The target is holo-[acyl-carrier-protein] synthase from Eubacteriales, the enzyme that attaches the phosphopantetheine arm to acyl carrier protein. The site is a largely hydrophobic face of β-strands with loops at its edges, and the binder is a helical miniprotein of 81 residues.

Target sequence: MLEETMSEIVGIGVDMIEISRVLAAYSKESFRKRHFTEEEQQLIAHKEARAATTFAAKEAVVKAMGTGFTGISPIEINILRDPSGRPTVTLFGRAKEKALDLGIDQILLSIADTKEMAIAYATAISSGR

Starting binder: GDEKELLKIFEEAEKEIKKAKTLEEKIKILAKVKKKFRKPKDYVTEAGQAQKAAMLEHFAQIFSDTIEQLVEIREKKLEKQ

Structure prediction before any mutation:
């Protein structure tokens, strides 16, 4: 009864990356357009460390889904903030279709950065149905 | 290095979480994993060790944030019943 309505963790993913490595790559237009949506690039323009935390977040998301980027483009994963400042995940295209096939209703995201490292942790949630 | 050891902790936690049958069991597993990140033994003497200690503290906060979100989801489901 309660067990039939309980949320279930489908998968978890973690990623850590050196901020300097992502910023160096981010200086190249091809890297930006391949890995970041326009909305994400606007957020990164306000705080460049977001390039690294956003990149780590997308890696963590696809790990939580169990897919990696096989058949999924990084721009199909949009990492933004809600009004309270909490990171949010929105999926498009094949990333969205894969999540639906896996029964994933929600992806929770927690991110952090030190002076040198970006850290992201994603939890893929199913409502059990 | 230290990053690989930390990632191994996550990999082991994922295996335990997949075996658990209830959300409460999964939350308990996350709380146990969080404790592994709060008291690193080796950050006493160097700047690199201070950065490692800060990174471990951020991992502990990440698990705390994740647990809080899972509890919120569980509470919402119970209110609907």
């Amino acid at each position: 009864m309660l067990e039939e309505t309980m949320s279930e963790i489908v998968g978890i993913g973690v990623d850590m990356i050196e901020i300097s490595r992502v910023l160096a790559a981010y200086s190249k237009e091809s890297f930006r357009k391949r890995h970041f949506t326009e909305e994400e690039q606007q957020l990164i323009a306000h705080k460049e460390a977001r390039a690294a935390t956003t990149f780590a977040a997308k890696e963590a998301v696809v790990k939580a889904m169990g897919t990696g980027f096989t058949g999924i483009s990084p721009i199909e994963i949009n990492i933004l903030r809600d009004p309270s400042g909490r990171p949010t995940v929105t999926l498009f295209g094949r990333a969205k279709e894969k999540a639906l096939d896996l029964g994933i209703d929600q992806i929770l995201l927690s991110i952090a950065d030190t002076k040198e490292m970006a850290i992201a942790y994603a939890t893929a949630i199913s409502s059990g149905r | 290095g230290d990053e690989k050891e930390l990632l191994k902790i996550f990999e082991e936690a994922e295996k335990e979480i997949k075996k658990a049958k209830t959300l409460e069991e999964k939350i308990k597993i996350l709380a146990k994993v969080k404790k592994k990140f709060r008291k690193p033994k080796d950050y006493v003497t160097e700047a690199g060790q201070a950065q490692k200690a800060a990174m471990l503290e951020h991992f502990a906060q990440i698990f705390s944030d994740t647990i809080e979100q899972l509890v919120e989801i569980r509470e919402k489901k119970l209110e609907k019943q």

All structures and binding outcomes here are computed, not measured.

In the starting model, binder helix 1 lays L7, F10, E14 and I17 along the target strand from I9 to M16. Helix 3 puts F59, I62, F63 and T66 around target I119 and Y121, then L70 and I73 on target L108. This design begins as the current lead.

L6→F/L70→F is predicted to leave stability about unchanged, and is not kept. In helix 1, F6 rests on target M16 and I119, where leucine only grazed M16, while F70 trades target L108 for I9 and I125. The binder shifts, gaining hydrogen bonds to the target backbone but losing packing elsewhere, so the changes may cancel.

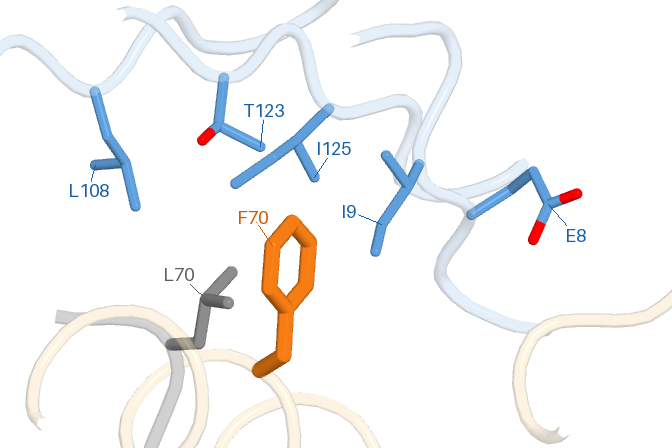
L70→F near target I9, L108 and I125, with the old side chain gray, the new one orange and target residues blue. These views use one predicted model apiece and draw its polar contacts as dashes; a bond that most other predictions lack is treated as absent in the text.

Q81→N is expected to neither help nor hurt. This shortens the binder's C-terminal side chain by one methylene, and neither amide makes lasting contact with the target.

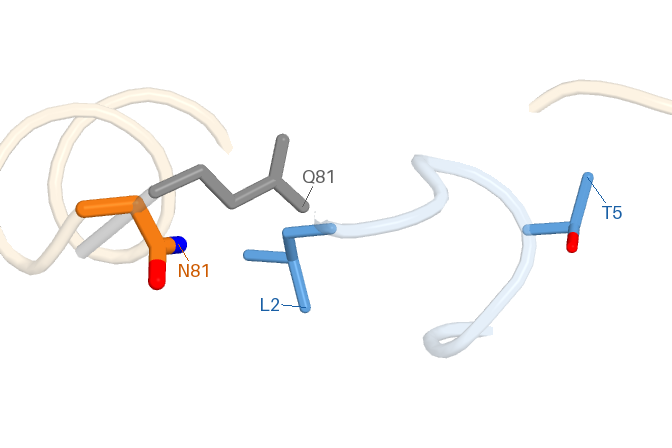
Q81→N, shown with target L2 and T5.

For F10→W/F59→V, the prediction is again little change. In the current lead, F10 lies on target V14 and Y121, and F59 on target V14, M16 and I119. One side chain grows as the other shrinks, but the variant cannot be placed reliably, so any compensation is conjecture.

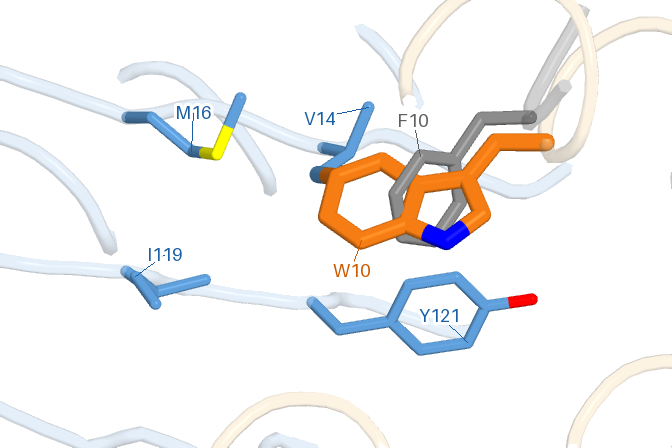
F10→W among target V14, M16, I119 and Y121.

L70→I is predicted to destabilize the complex. The helix 3 leucine sits against target L108, and the variant's binding mode is uncertain. Isoleucine has the same volume but branches next to the backbone, which may suit the helix or this surface less well.

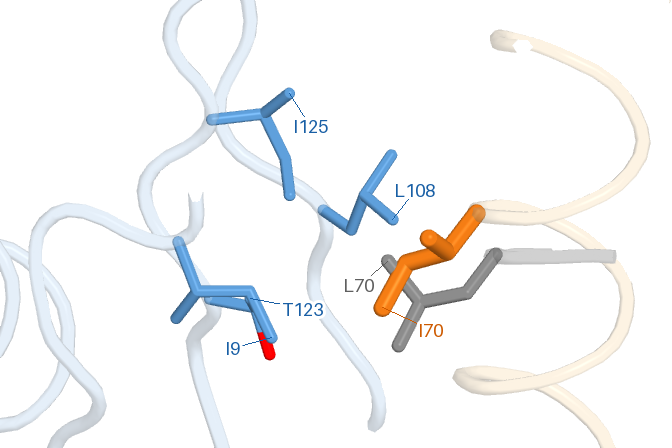
L70→I beside target I9, L108, T123 and I125.

T66→H/K77→D is predicted to stabilize the complex, and becomes the current lead. Threonine met only target Y121, whereas H66 also reaches L108 and L109 and hydrogen-bonds to S110 and T123. An imidazole suits this mixed patch, offering a flat face to the hydrophobic residues and nitrogens to the hydroxyls. Farther along helix 3, lysine only brushed target M6 and S7; D77 settles against both and hydrogen-bonds to the backbone and side chain of S7. Both mutations look useful, though this variant cannot divide the credit.

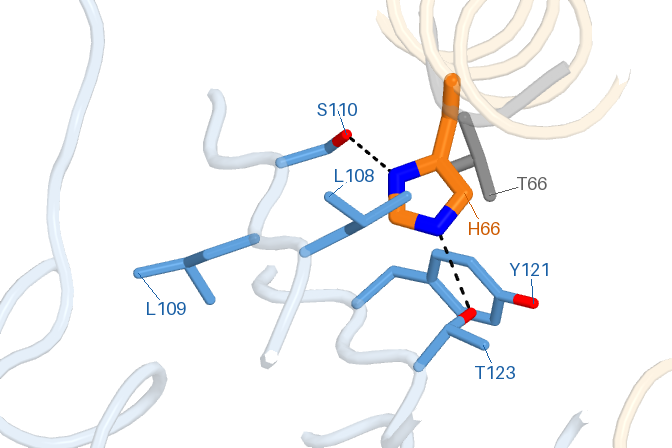
T66→H with target L108, L109, S110, Y121 and T123.

H58→I is expected to help, and is carried forward. Histidine at this helix 3 position touched only target A112, while isoleucine adds D113, T114 and I119. The branched hydrocarbon probably fits more snugly where the target's strands run into a loop. Packing also appears elsewhere, including binder L7 on target M16 and binder Q69 on target R86.

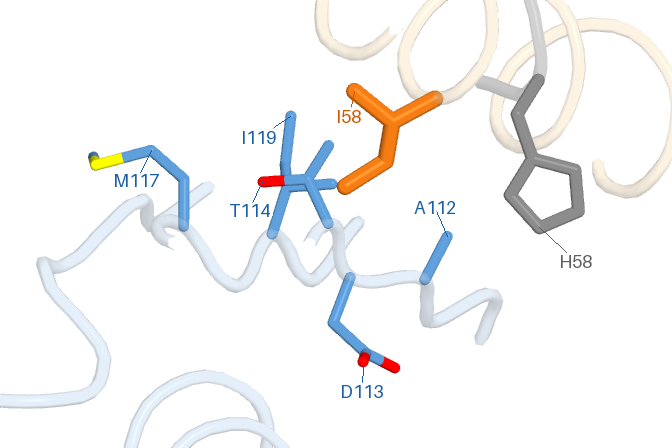
H58→I next to target A112, D113, T114 and I119.

K21→V/D77→L is predicted to destabilize the complex severely. Binder K21, in a loop, shares a backbone hydrogen bond with target I9, which valine could in principle keep. Leucine, however, cannot reproduce the bonds from aspartate to target S7. That loss is a plausible cause, but there are two mutations and no dependable model of the variant.

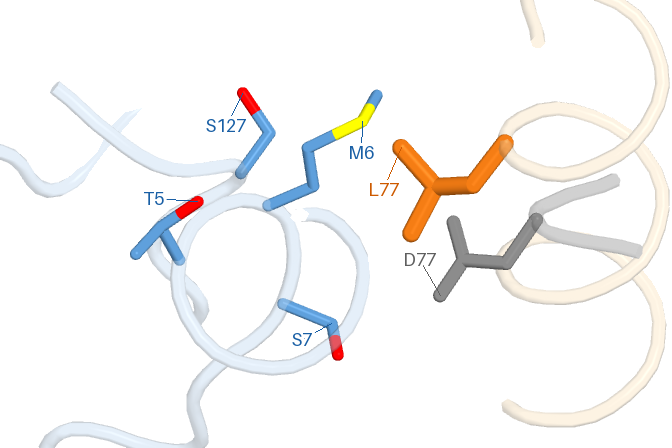
D77→L alongside target T5, M6 and S7.

Q61→K should be about neutral, according to the prediction. The glutamine in helix 3 just skims target A112 and lysine finds no steady partner, suggesting a position at the margin of the interface.

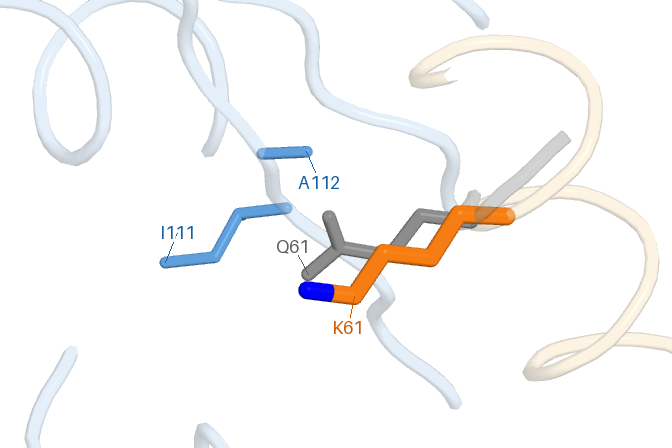
Q61→K near target I111 and A112.

L30→K/I73→F is expected to hurt badly. Binder L30, in helix 2, hardly reaches target Y121, while I73 nestles against target L108 and I125. Lysine might disturb the packing between the binder's helices, or the ring might crowd the target, but the variant's placement is too uncertain to tell.

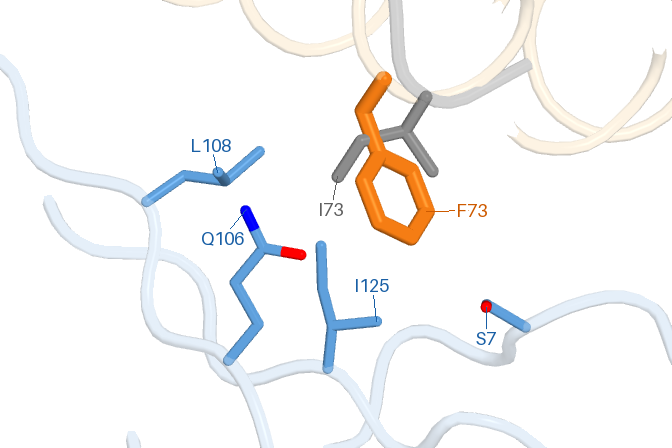
I73→F with target S7, Q106, L108 and I125.

With E14→L, predicted stability stays about level, and the glutamate is retained. Both side chains lean from helix 1 onto target V14, so removing the charge brings no new partner.

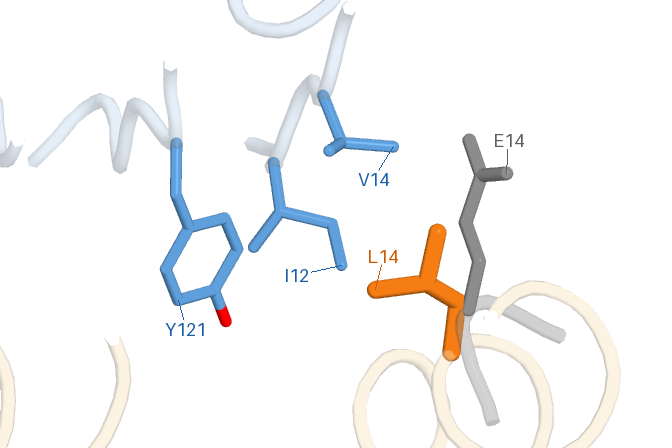
E14→L by target I12, V14 and Y121.

D77→N is expected to hurt. Although nearly the same shape as aspartate, asparagine loses the hydrogen bonds to target S7 and only grazes E4 and S7. Binder L23 also comes off target I9. A carboxylate accepts hydrogen bonds at both oxygens, which probably suits the serine's backbone NH and hydroxyl better than a neutral amide does.

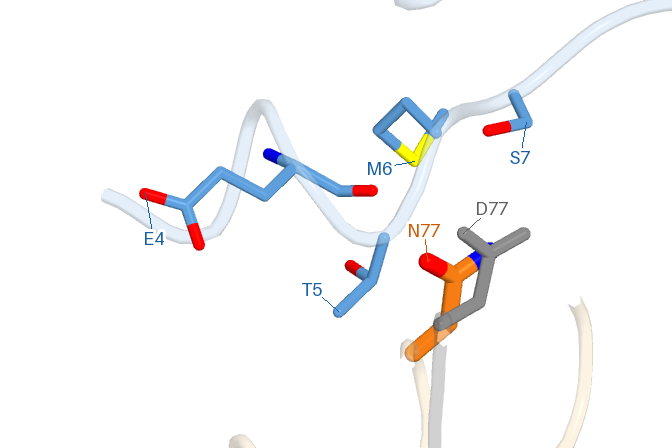
D77→N beside target E4, T5, M6 and S7.

D77→W is predicted to destabilize the complex strongly. The indole lies on target M6, but the bonds to target S7 vanish, and a new contact between binder E3 and target M117 does not make up for them. This loop seems to favor a compact acceptor over hydrophobic bulk.

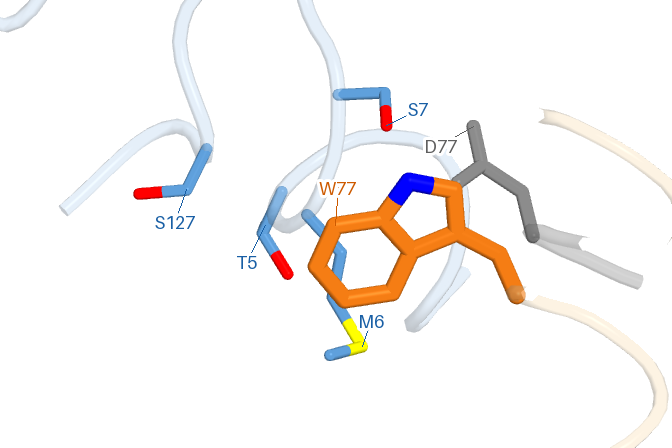
D77→W with target T5, M6, S7 and S127.

On its own, I17→Y is expected to hurt greatly. In the current lead, this helix 1 isoleucine bridges target I12 and Y121; tyrosine touches I9 and I12 instead. Losing Y121 may matter, as may fitting a larger, hydroxyl-tipped ring into a hydrophobic space.

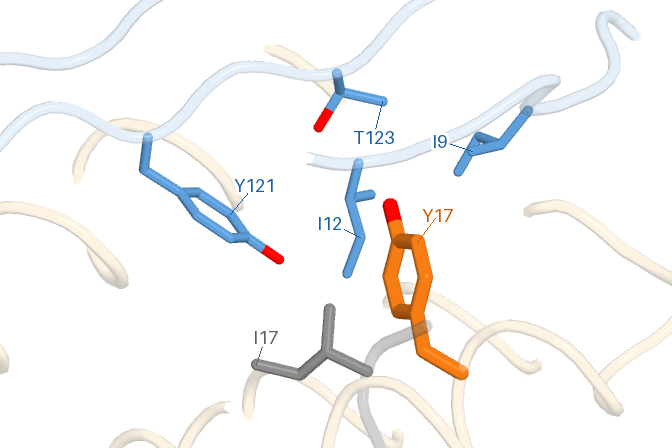
I17→Y among target I9, I12, Y121 and T123.

The pair I17→Y/I62→W is also predicted to be heavily destabilizing. Binder I62 occupies the middle of the site, touching target S110, I111, A112, I119 and Y121, and tryptophan may be too large there. But the variant has no trustworthy pose, and Y17 is already costly alone, so the effect of W62 is unresolved.

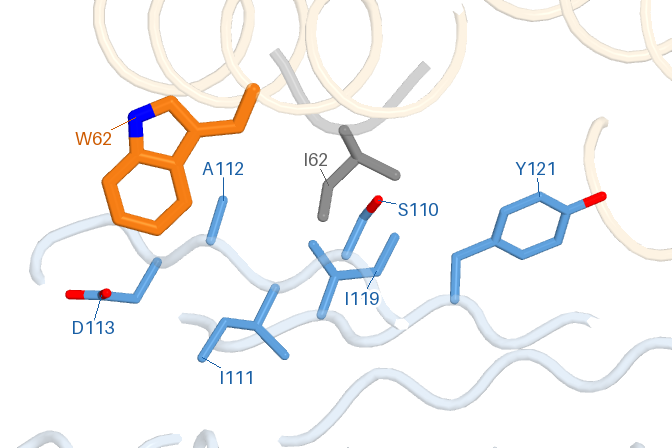
I62→W, with the variant laid onto the earlier design's pose, near target S110, A112, I119 and Y121.

I58→Q/H66→F is expected to hurt a great deal. Glutamine keeps only target A112 of isoleucine's partners. Phenylalanine still meets target Y121 and T123, but its ring cannot form histidine's hydrogen bonds to S110 and T123. Binder D65 and Q69 also lose their bonds to target S110 and L109, respectively. Lost packing and lost polar pairing probably both contribute.

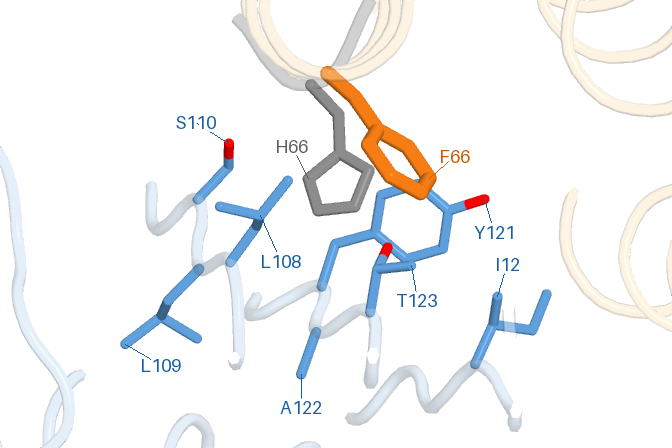
H66→F surrounded by target L108, S110, Y121 and T123.

E14→F/I17→Y is predicted to destabilize the complex, though less than I17→Y alone. Binder position 14 moves from target V14 to I12 and Y121, while Y17 keeps only target I12. The phenylalanine may partly replace the contact with Y121 that the tyrosine gives up.

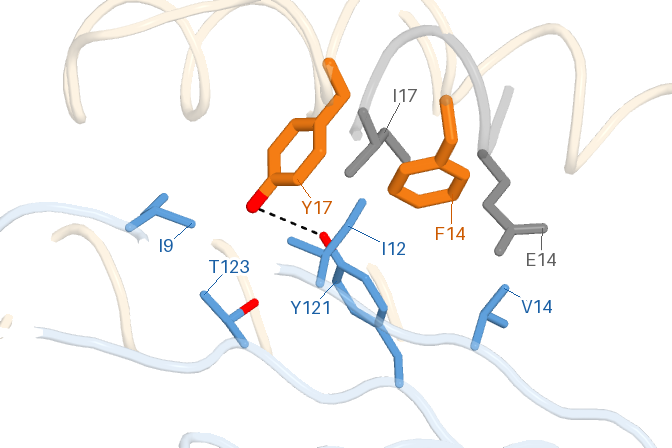
E14→F/I17→Y with target I9, I12, V14 and Y121.

No appreciable change is predicted for E14→K/I73→Q, and the current lead stands. Lysine scarcely reaches target V14, and Q73 exchanges packing on target L108 and I125 for hydrogen bonds to S7 and Q106. Binder E68 gains a salt bridge to target R86 and binder K26 a bond to target Y121, while binder L7 and L23 lose some packing. The polar gains appear to balance the hydrophobic losses.

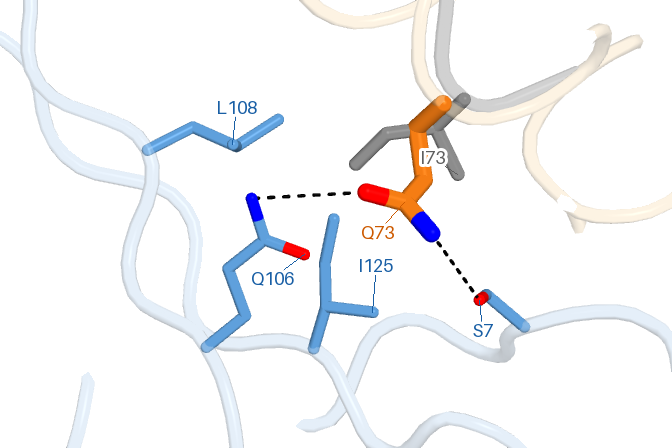
I73→Q near target S7, Q106, L108 and I125.

K26→Q/F63→V is predicted to stabilize the complex greatly, and becomes the current lead. In helix 2, lysine lay on target I9 and I12 and bonded to T123; glutamine lies on E8 and I9 and hydrogen-bonds to the I9 backbone, a natural role for an amide beside a strand. In helix 3, F63 no longer had a steady target contact, whereas the smaller valine meets target Y121. Binder L7 and F59 gain packing on target V14, and binder E14 bonds to the target I12 backbone, although binder I58 and I62 leave target A112. Removing bulk and charge may let the helices reseat, but neither mutation is tested alone.

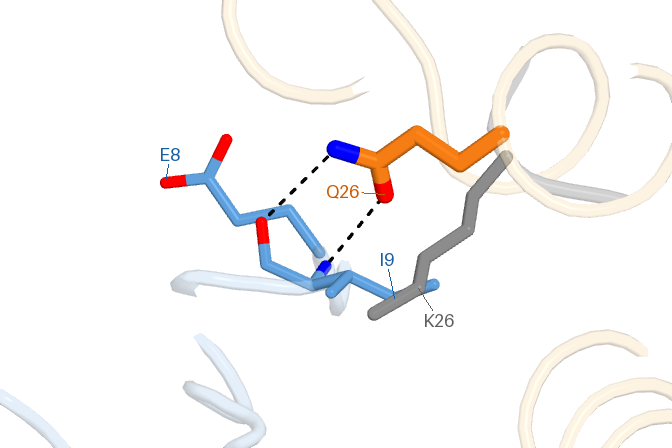
K26→Q, with the old binder laid onto the new pose, beside target E8 and I9.

The best design overall carries K26→Q/H58→I/F63→V/T66→H/K77→D. Its interface is modelled with confidence, and its complex is predicted to be far more stable than the starting one.

Final binder: GDEKELLKIFEEAEKEIKKAKTLEEQIKILAKVKKKFRKPKDYVTEAGQAQKAAMLEIFAQIVSDHIEQLVEIREKDLEKQ

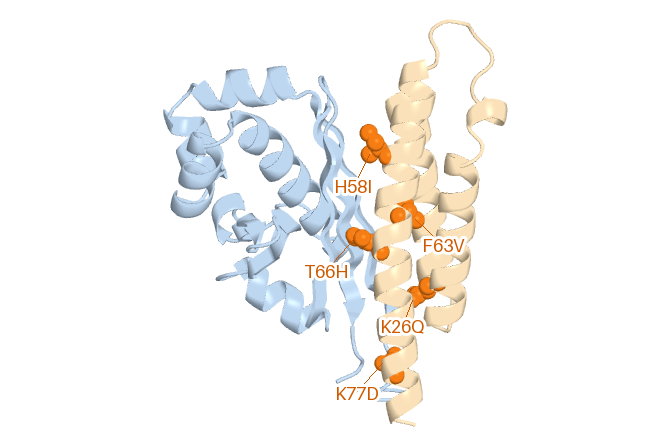
The whole final complex, with the target pale blue, the binder pale orange and side chains that differ from the start as orange spheres.

The predictions favor a binder that covers the target's strands with well-fitted hydrophobic side chains. Binder L7, F10 and F59 gather around target V14, I17 lies on target I9 and I12, I58 on target I119, I62 and V63 on target Y121, and L70 on target I9, L108 and I125. They also favor precisely placed polar groups: histidine at binder 66 for target S110 and T123, aspartate at 77 for target S7 and, in combination with V63, glutamine at 26 for the target I9 backbone.

Binder positions 14, 61 and 81 appear tolerant of the single changes tried. The predictions argue against tyrosine at 17, isoleucine at 70 and replacing the aspartate at 77, even with asparagine. Giving up I58 and H66 together is also expected to hurt, as is pairing lysine at 30 with phenylalanine at 73. No variant that introduces phenylalanine, tyrosine or tryptophan is predicted to help, so fit and matched hydrogen bonds seem to count for more here than added bulk.